A phenylalanine one residue from the end of the chain marked this site on the target, a YHS domain-containing protein. A helical minibinder of 68 residues lay against it. All structures were computed, and every change in binding was a prediction, not a measurement.

Target sequence: MKIKYFVAVATASIISLGFIGTSSNFNVVRANPGDGTGVVNPSLAQTASAPPVYIESSSGLAIRGTDPVAYFTEGKAVAGNSQYEHEWNGATWRFSSEENLALFAANPEQYAPQYGGYCAKAVSEGNVASTDPNAWKIVDNKLYLNYSPEVQQQWVQDISGNIAKADSFWPDVLVGATVFE

Starting binder: MRRERRAERLAERNQQRARIVDRLEDMYDRAPDSAPEIKEAILRAIDFVLFNADPPELDEAERLVEAA

Co-folded model of the target and the binder:
């Protein structure tokens, strides 16, 4: 079913856009003169590993600056504050209170999201993607984040199976990874 | 099996996903706004590639977008 659905989408796109009529490599060849062009860049360090914690490249903030402790104590996504920060595992973590900062600093791994705060569904497929602070769930006292509420709906269809797969790929999946934003 | 070999295989699949998604995003940008069902189908294809496709399905997806 999945492959047939994908095939139908690709075929419809080709026909509707007229790609076949103009597609002898439609402009990809022109994007980067003199080299293979196919993969357009993001020539993101192709062999570099993704960092162990999902960070926004512009800020260095873990999990978009969301308080990881508040998920456990308040049951919702709560934005952190620049007044309450802690450096851990190569990232800046923010908290909504001094109390939450202290809890995290004492036991970071108790509150940090699994898989570095990358999308749990993506890791279960051997892939690395960003997360939405609102797409969260705690299972057996561990925090899991997903790319979006829609991806989370896919993840919850087989939580234990997805966790087992992701555990098998983590942290090897980071090596040479492109982080899908 | 060595951890290095497994990590190499994962990286190859991740780069494969990046190539497929780049092509799908280009198709999305060129699809006419007057046909929102085509844009929606492309978004669902991206979702499939990132969150649901297994290795054989990735190989097939790559062949399809390269033929487009």
């Amino acid at each position: 079913m999945k492959i047939k659905y994908f095939v139908a989408v690709a075929t419809a796109s080709i026909i509707s856009l007229g790609f076949i009529g103009t597609s002898s490599n439609f402009n990809v060849v022109r994007a980067n003169p003199g080299d293979g062009t196919g993969v357009v860049n993001p020539s993101l360090a192709q062999t570099a590993s993704a960092p162990p914690v999902y960070i926004e490249s512009s800020s260095g903030l873990a999990i978009r600056g969301t308080d990881p402790v508040a998920y456990f104590t308040e049951g919702k996504a709560v934005a952190g504050n620049s007044q309450y920060e802690h450096e851990w595992n190569g990232a800046t973590w923010r908290f909504s209170s001094e109390e939450n900062l202290a809890l995290f600093a004492a036991n970071p791994e108790q509150y940090a999201p699994q898989y570095g705060g990358y999308c749990a569904k993506a890791v279960s497929e051997g892939n690395v993607a960003s997360t939405d602070p609102n797409a969260w769930k705690i299972v057996d006292n561990k925090l899991y984040l997903n790319y979006s509420p829609e991806v989370q709906q896919q993840w919850v269809q087989d939580i234990s199976g997805n966790i087992a797969k992701a555990d098998s790929f983590w942290p090897d999946v980071l090596v040479g990874a492109t982080v899908f934003e | 099996m060595r951890r290095e070999r497994r990590a190499e295989r994962l990286a190859e699949r991740n780069q494969q996903r990046a190539r497929i998604v780049d092509r799908l995003e280009d198709m999305y940008d060129r699809a006419p706004d007057s046909a929102p069902e085509i844009k929606e189908a492309i978004l669902r294809a991206i979702d499939f590639v990132l969150f649901n496709a297994d290795p054989p399905e990735l190989d097939e997806a790559e062949r399809l977008v390269e033929a487009a």

The binder's first helix ran past target residues Phe169 to Phe180, the latter being that phenylalanine. Its second helix placed Phe51 among the target's Cys119, Lys121, Ala122, Ala129, Tyr147 and Val151, and its third touched the target's N-terminal helix. Each trial made swaps in the best binder so far, the parent sequence, and was compared with it.

Trial 1, A7M/D47A, was predicted to weaken binding. In the first helix, Met7 kept alanine's contact with target Val175 and reached Asp172 as well. In the second, Ala47 could not make the hydrogen bond that aspartate had made to target Gln154. The binder's Leu10 and Phe51 also lost touch with target Val173 and Lys121, respectively. The missing hydrogen bond was a plausible cost, though neither swap was tested alone.

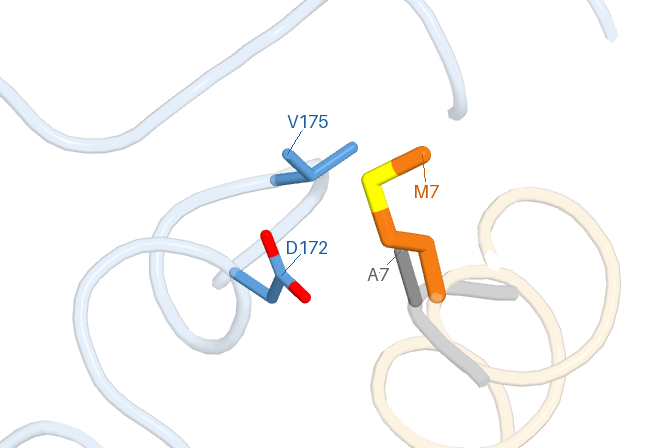
A7M beside target Asp172 and Val175, with the old side chain gray, the new one orange and target residues blue. Throughout, dashed lines are the polar contacts of just the one model drawn; the text goes by what most predictions agree on, which may be fewer bonds.

With N14S/L64M in trial 2, the modelled interface improved. Ser14, in the first helix, kept a hydrogen bond to the backbone of target Thr178 but gave up asparagine's bond to Asn127 and its packing on Ala177 and Thr178. Met64, in the third helix, extended leucine's contact with target Val7 to Ala8. A compact polar group and a flexible nonpolar chain may have suited these spots, but contacts were also lost elsewhere, so the gain had no clear explanation. Both swaps entered the parent sequence.

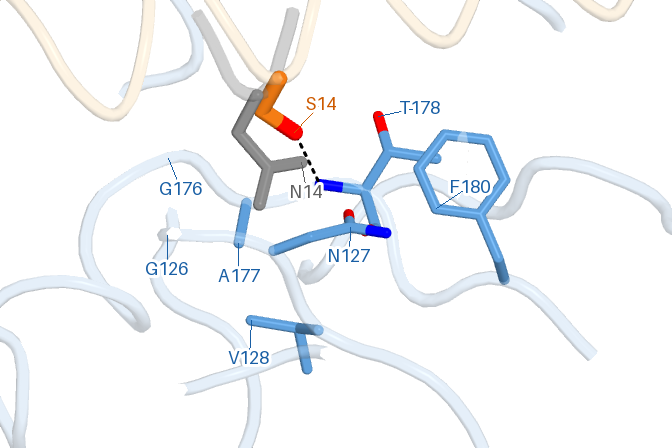
N14S with target Asn127, Ala177, Thr178 and their neighbours.

Trial 3 introduced R30H/I46Y and left predicted binding about the same. His30, at the end of the first helix, lay against target Phe19 as arginine had, and added Thr22. In the second helix, Ile46 had lacked a steady partner, and tyrosine only grazed target Tyr147. The binder shifted, and the new rings brought no net benefit, so the parent sequence stayed.

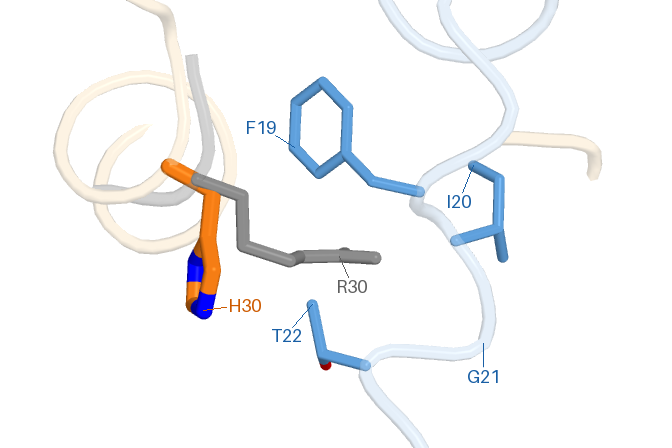
R30H near the target loop from Phe19 to Thr22.

F48Y/M64I, in trial 4, also made little difference to the modelled interface. In the second helix, Phe48 had rested on target Ile3, whereas tyrosine met Lys2, Tyr5 and Phe6. Binder position 64 exchanged target Val7 and Ala8 for Phe6 and Ala10. With the pose shifted, both side chains found other partners on the same largely nonpolar helix, which suggested an accommodating surface. Neither swap was kept.

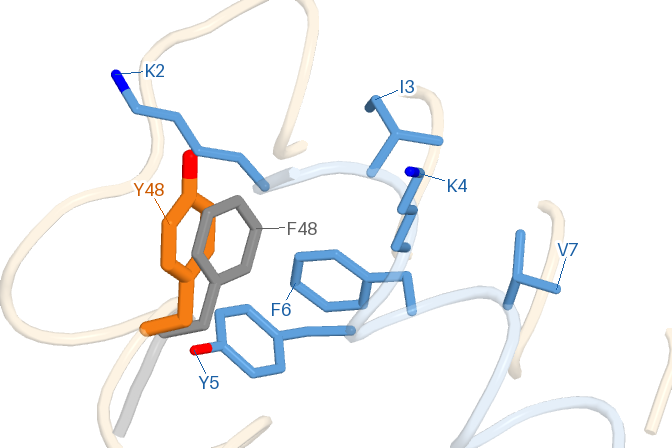
F48Y against target residues Lys2 to Val7.

In trial 5, D47A/F51L was predicted to impair binding severely. The variant had no reliable placement on the target, so its contacts could not be read. In the parent sequence, Asp47 only brushed target Val151 and Gln154, while Phe51 sat among Cys119, Ala122, Ala129, Tyr147 and Val151 and made a backbone hydrogen bond to Lys121. Leucine, smaller and branched, probably filled this pocket less well than a flat ring, although D47A may have contributed.

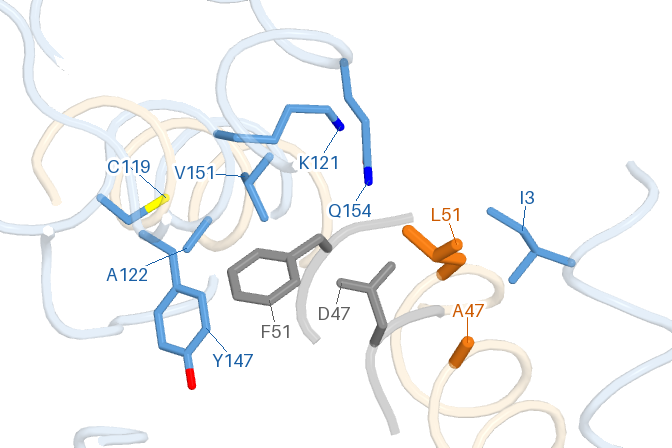
F51L and D47A laid onto the earlier design's pose, near target Cys119, Tyr147, Val151 and Gln154.

The modelled interface deteriorated sharply with D29L/L50A in trial 6. No dependable pose emerged. Asp29, in the first helix, had made only glancing contact with target Phe26. Leu50, in the second, had covered target Phe180 while its backbone hydrogen-bonded to Asn127. Alanine could in principle keep that bond but could not cover the ring, making lost hydrophobic packing the likelier cause.

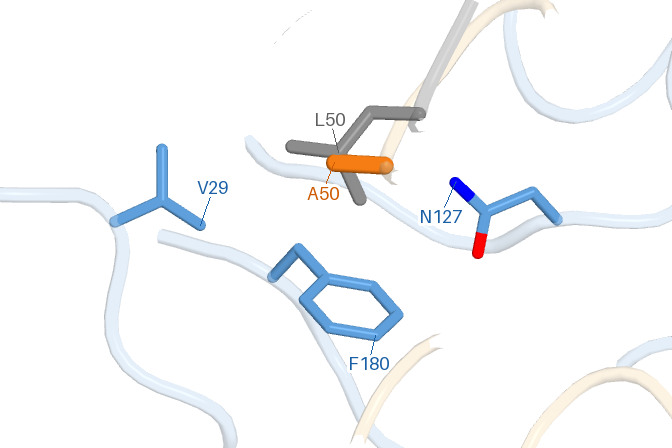
L50A laid onto the earlier design's pose, with target Val29, Asn127 and Phe180.

Trial 7, E25R/F51M, was predicted to weaken binding. Glu25, in the first helix, had touched target Val28, and arginine found no lasting partner. In a shifted pose, Met51 kept the backbone bond to target Lys121 and most of the pocket contacts, losing Ala129 but packing against Lys121. Methionine's flexible chain seemed an imperfect substitute for the ring, though the charge reversal could also have been responsible.

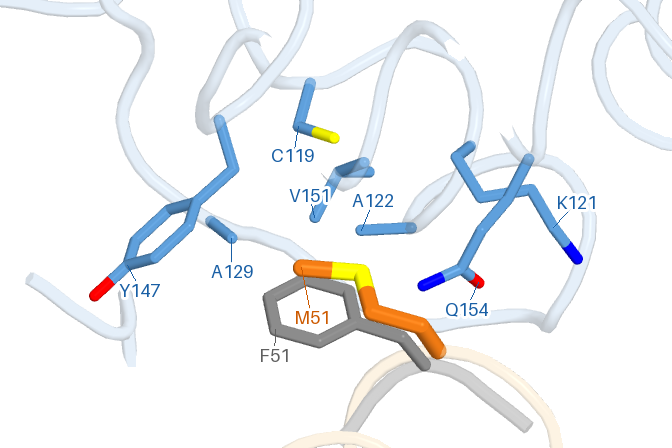
F51M among target Cys119, Lys121, Ala122, Ala129, Tyr147 and Val151.

A11M/F51D followed in trial 8 and was predicted to impair binding greatly. The binder could no longer be placed with confidence. Ala11, in the first helix, had skimmed target Val175 and Gly176, where methionine might have been crowded. Asp51 replaced the ring with a short, charged side chain, and burying a carboxylate among mostly nonpolar residues would be expected to cost a great deal.

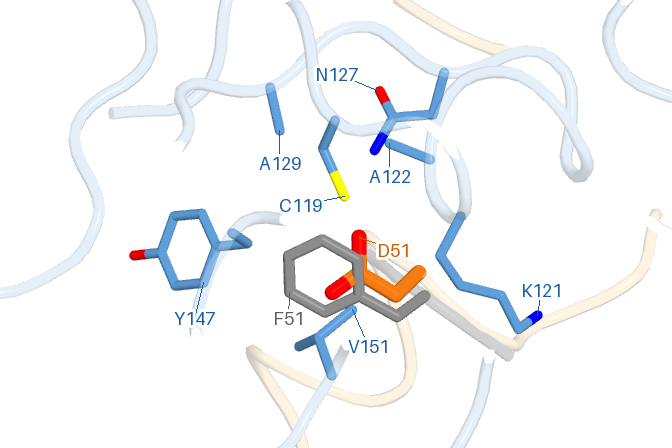
F51D laid onto the earlier design's pose, near target Cys119, Lys121, Tyr147 and Val151.

For Y28F/A61Y, trial 9, the prediction was much weaker binding. Position 28, in the first helix, had no steady target contact before or after. In the third helix, Ala61 had just reached target Val7; tyrosine packed against it, and the pose moved. The bulky ring may have displaced the binder, but the contacts alone did not explain so large a loss.

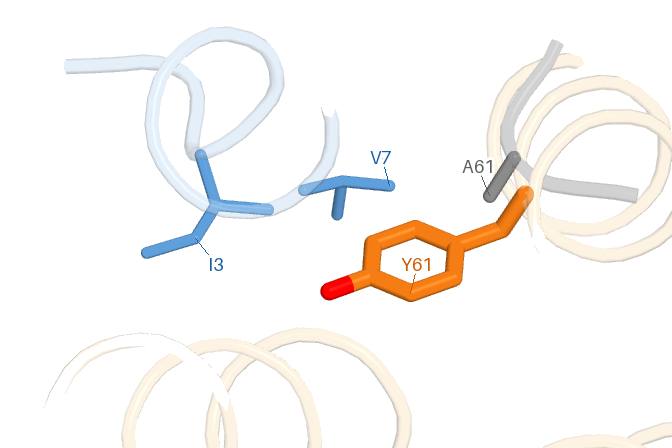
A61Y beside target Ile3 and Val7.

In trial 10, A18V/F48I was predicted to strengthen binding. Ala18, in the first helix, had touched target Thr178, and valine reached Phe180 too. Ile48 kept the contact with target Ile3 and added Lys2 and Phe6, while binder Ala41 gained Val9. Branched aliphatic side chains apparently fitted these surfaces well, though their separate contributions were unknown. Both swaps were carried into the parent sequence.

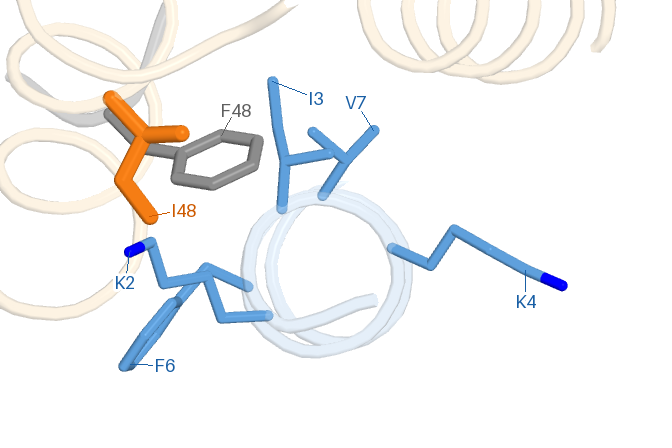
F48I against target Lys2, Ile3, Lys4, Phe6 and Val7.

Trial 11 brought M27F/L50S, and the modelled interface deteriorated badly. The variant lacked a credible pose. Met27, in the first helix, had lain along target Ala10, Thr11 and Ile14, where a rigid ring might fit poorly. Leu50 had packed against target Val29 and Phe180, which small, polar serine could hardly cover. This echoed the alanine variant, although each change at position 50 came with a second swap.

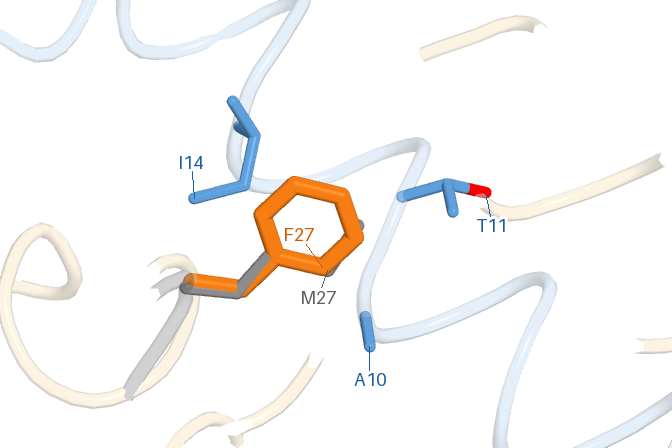
M27F laid onto the earlier design's pose, with target Ala10, Thr11 and Ile14.

Predicted binding was essentially unchanged by I48F/E60R in trial 12. The restored Phe48 touched target Lys2 and Phe6 but not Ile3. Glu60, in the third helix, had rested against target Lys4, and arginine, now like-charged, lost that contact. The pose shifted and shed other contacts with the target's N-terminal helix. The tolerance for phenylalanine cautioned against crediting the earlier gain to Ile48 alone. The parent sequence was retained.

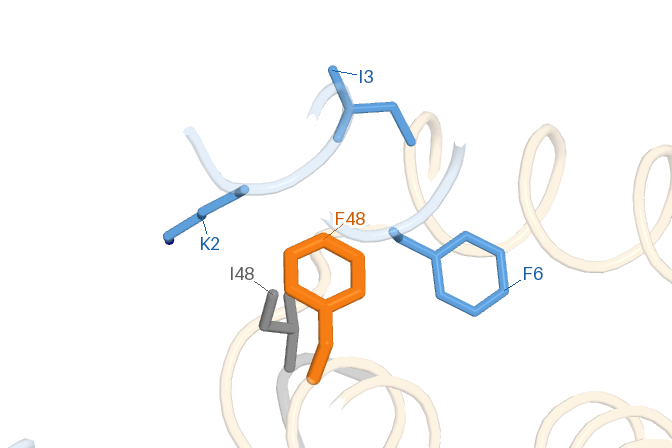
I48F beside target Lys2, Ile3 and Phe6.

S14R/Y28F, in trial 13, was predicted to weaken binding drastically. No trustworthy arrangement of the complex remained. Ser14 had hydrogen-bonded to the backbone of target Thr178, and Tyr28 had by now come to rest on target Phe26. Arginine was probably too long for a spot that had accommodated asparagine and serine, whereas Phe28 lacked only a hydroxyl.

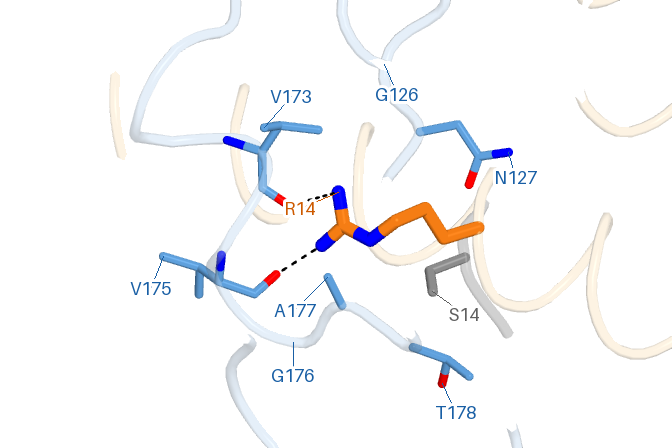
S14R near target Gly126, Asn127 and the stretch from Val173 to Thr178.

Trial 14 paired R3K/Y28F, with no appreciable effect on predicted binding. Lys3, at the start of the first helix, preserved arginine's salt bridge to target Asp172, so either positive side chain seemed adequate. Phe28 lost the contact with target Phe26 as the pose moved. That Y28F was tolerated here pointed toward S14R, and less directly A61Y, as the sources of the earlier losses. Neither swap was adopted.

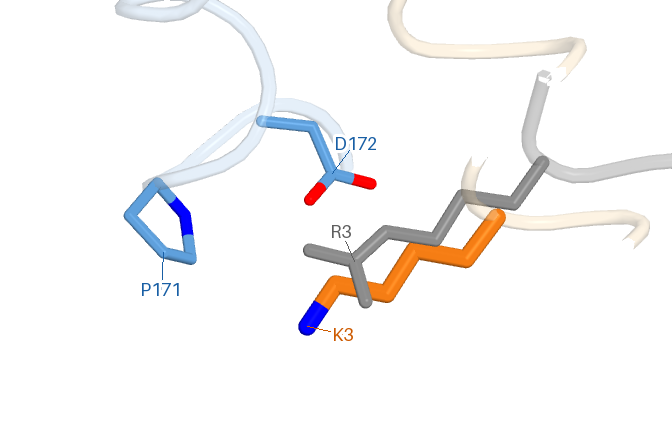
R3K next to target Pro171 and Asp172.

With V21A/A53T in trial 15, the modelled interface deteriorated steeply. Its pose was too uncertain to interpret. Val21, in the first helix, had only lightly touched target Val29 and Phe180, and Ala53, in the loop after the second helix, had grazed target Ile3 and Glu125. Such faint contacts did not account for the result. Trimming the valine or crowding the loop might have disturbed the binder's own shape.

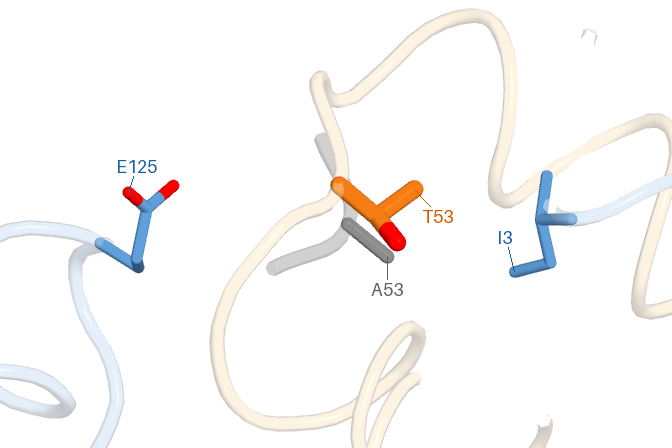
A53T laid onto the earlier design's pose, near target Ile3 and Glu125.

In trial 16, M27L/E57Q left the modelled interface about as good as before. Leu27 only brushed target Thr11, where methionine had packed on Ala10, Thr11 and Ile14. Gln57, in the third helix, lost glutamate's hydrogen bond to the backbone of target Met1 and its contact with Ile3. Binder Ile48 lost target Lys2, while Ile46 gained Phe26. The lost contacts appeared dispensable or compensated, and the parent sequence stood.

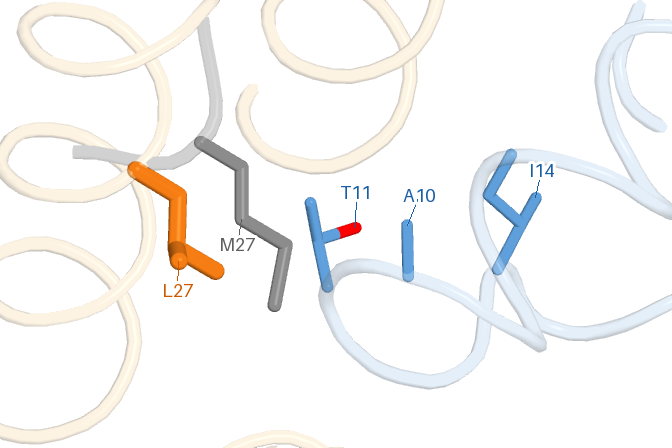
M27L beside target Ala10, Thr11 and Ile14.

The best design overall came from trial 10 and carried N14S/A18V/F48I/L64M. It was predicted to bind far better than the starting binder, with a confidently modelled interface.

Final binder: MRRERRAERLAERSQQRVRIVDRLEDMYDRAPDSAPEIKEAILRAIDIVLFNADPPELDEAERMVEAA

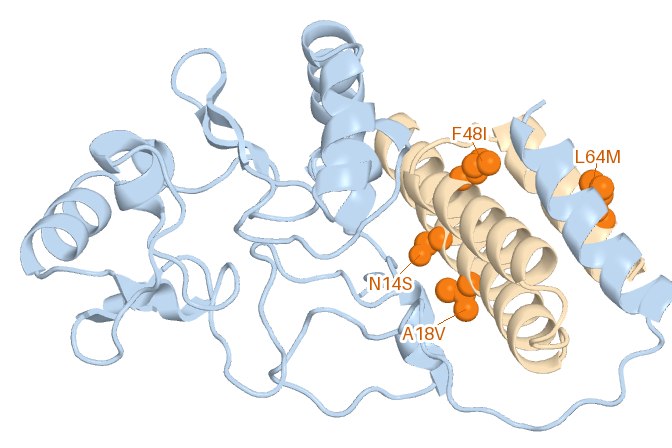
The final complex, with the target pale blue, the binder pale orange and side chains that differed from the start as orange spheres.

For this target, the predictions favored a nonpolar core built on two neighbouring binder residues: Phe51 in the pocket around target Cys119, Tyr147 and Val151, and Leu50 over target Val29 and Phe180, with their backbones bonded to Lys121 and Asn127, respectively. Along the first helix, they favored a small hydrogen-bonding residue at 14 facing target Thr178 and a modest hydrophobe such as valine at 18 beside Phe180. Arginine or lysine at 3 could pair with target Asp172. The target's N-terminal helix accepted several largely nonpolar side chains at binder positions 48 and 64, with isoleucine and methionine in the best design.

The changes to avoid, all inferred from paired swaps, were replacing the ring at 51, especially with a charge, shrinking Leu50, and adding bulk at 14 or 61. The predictions also favored leaving the binder's Val21, Asp47 and Ala53 in place, though the reasons were less clear.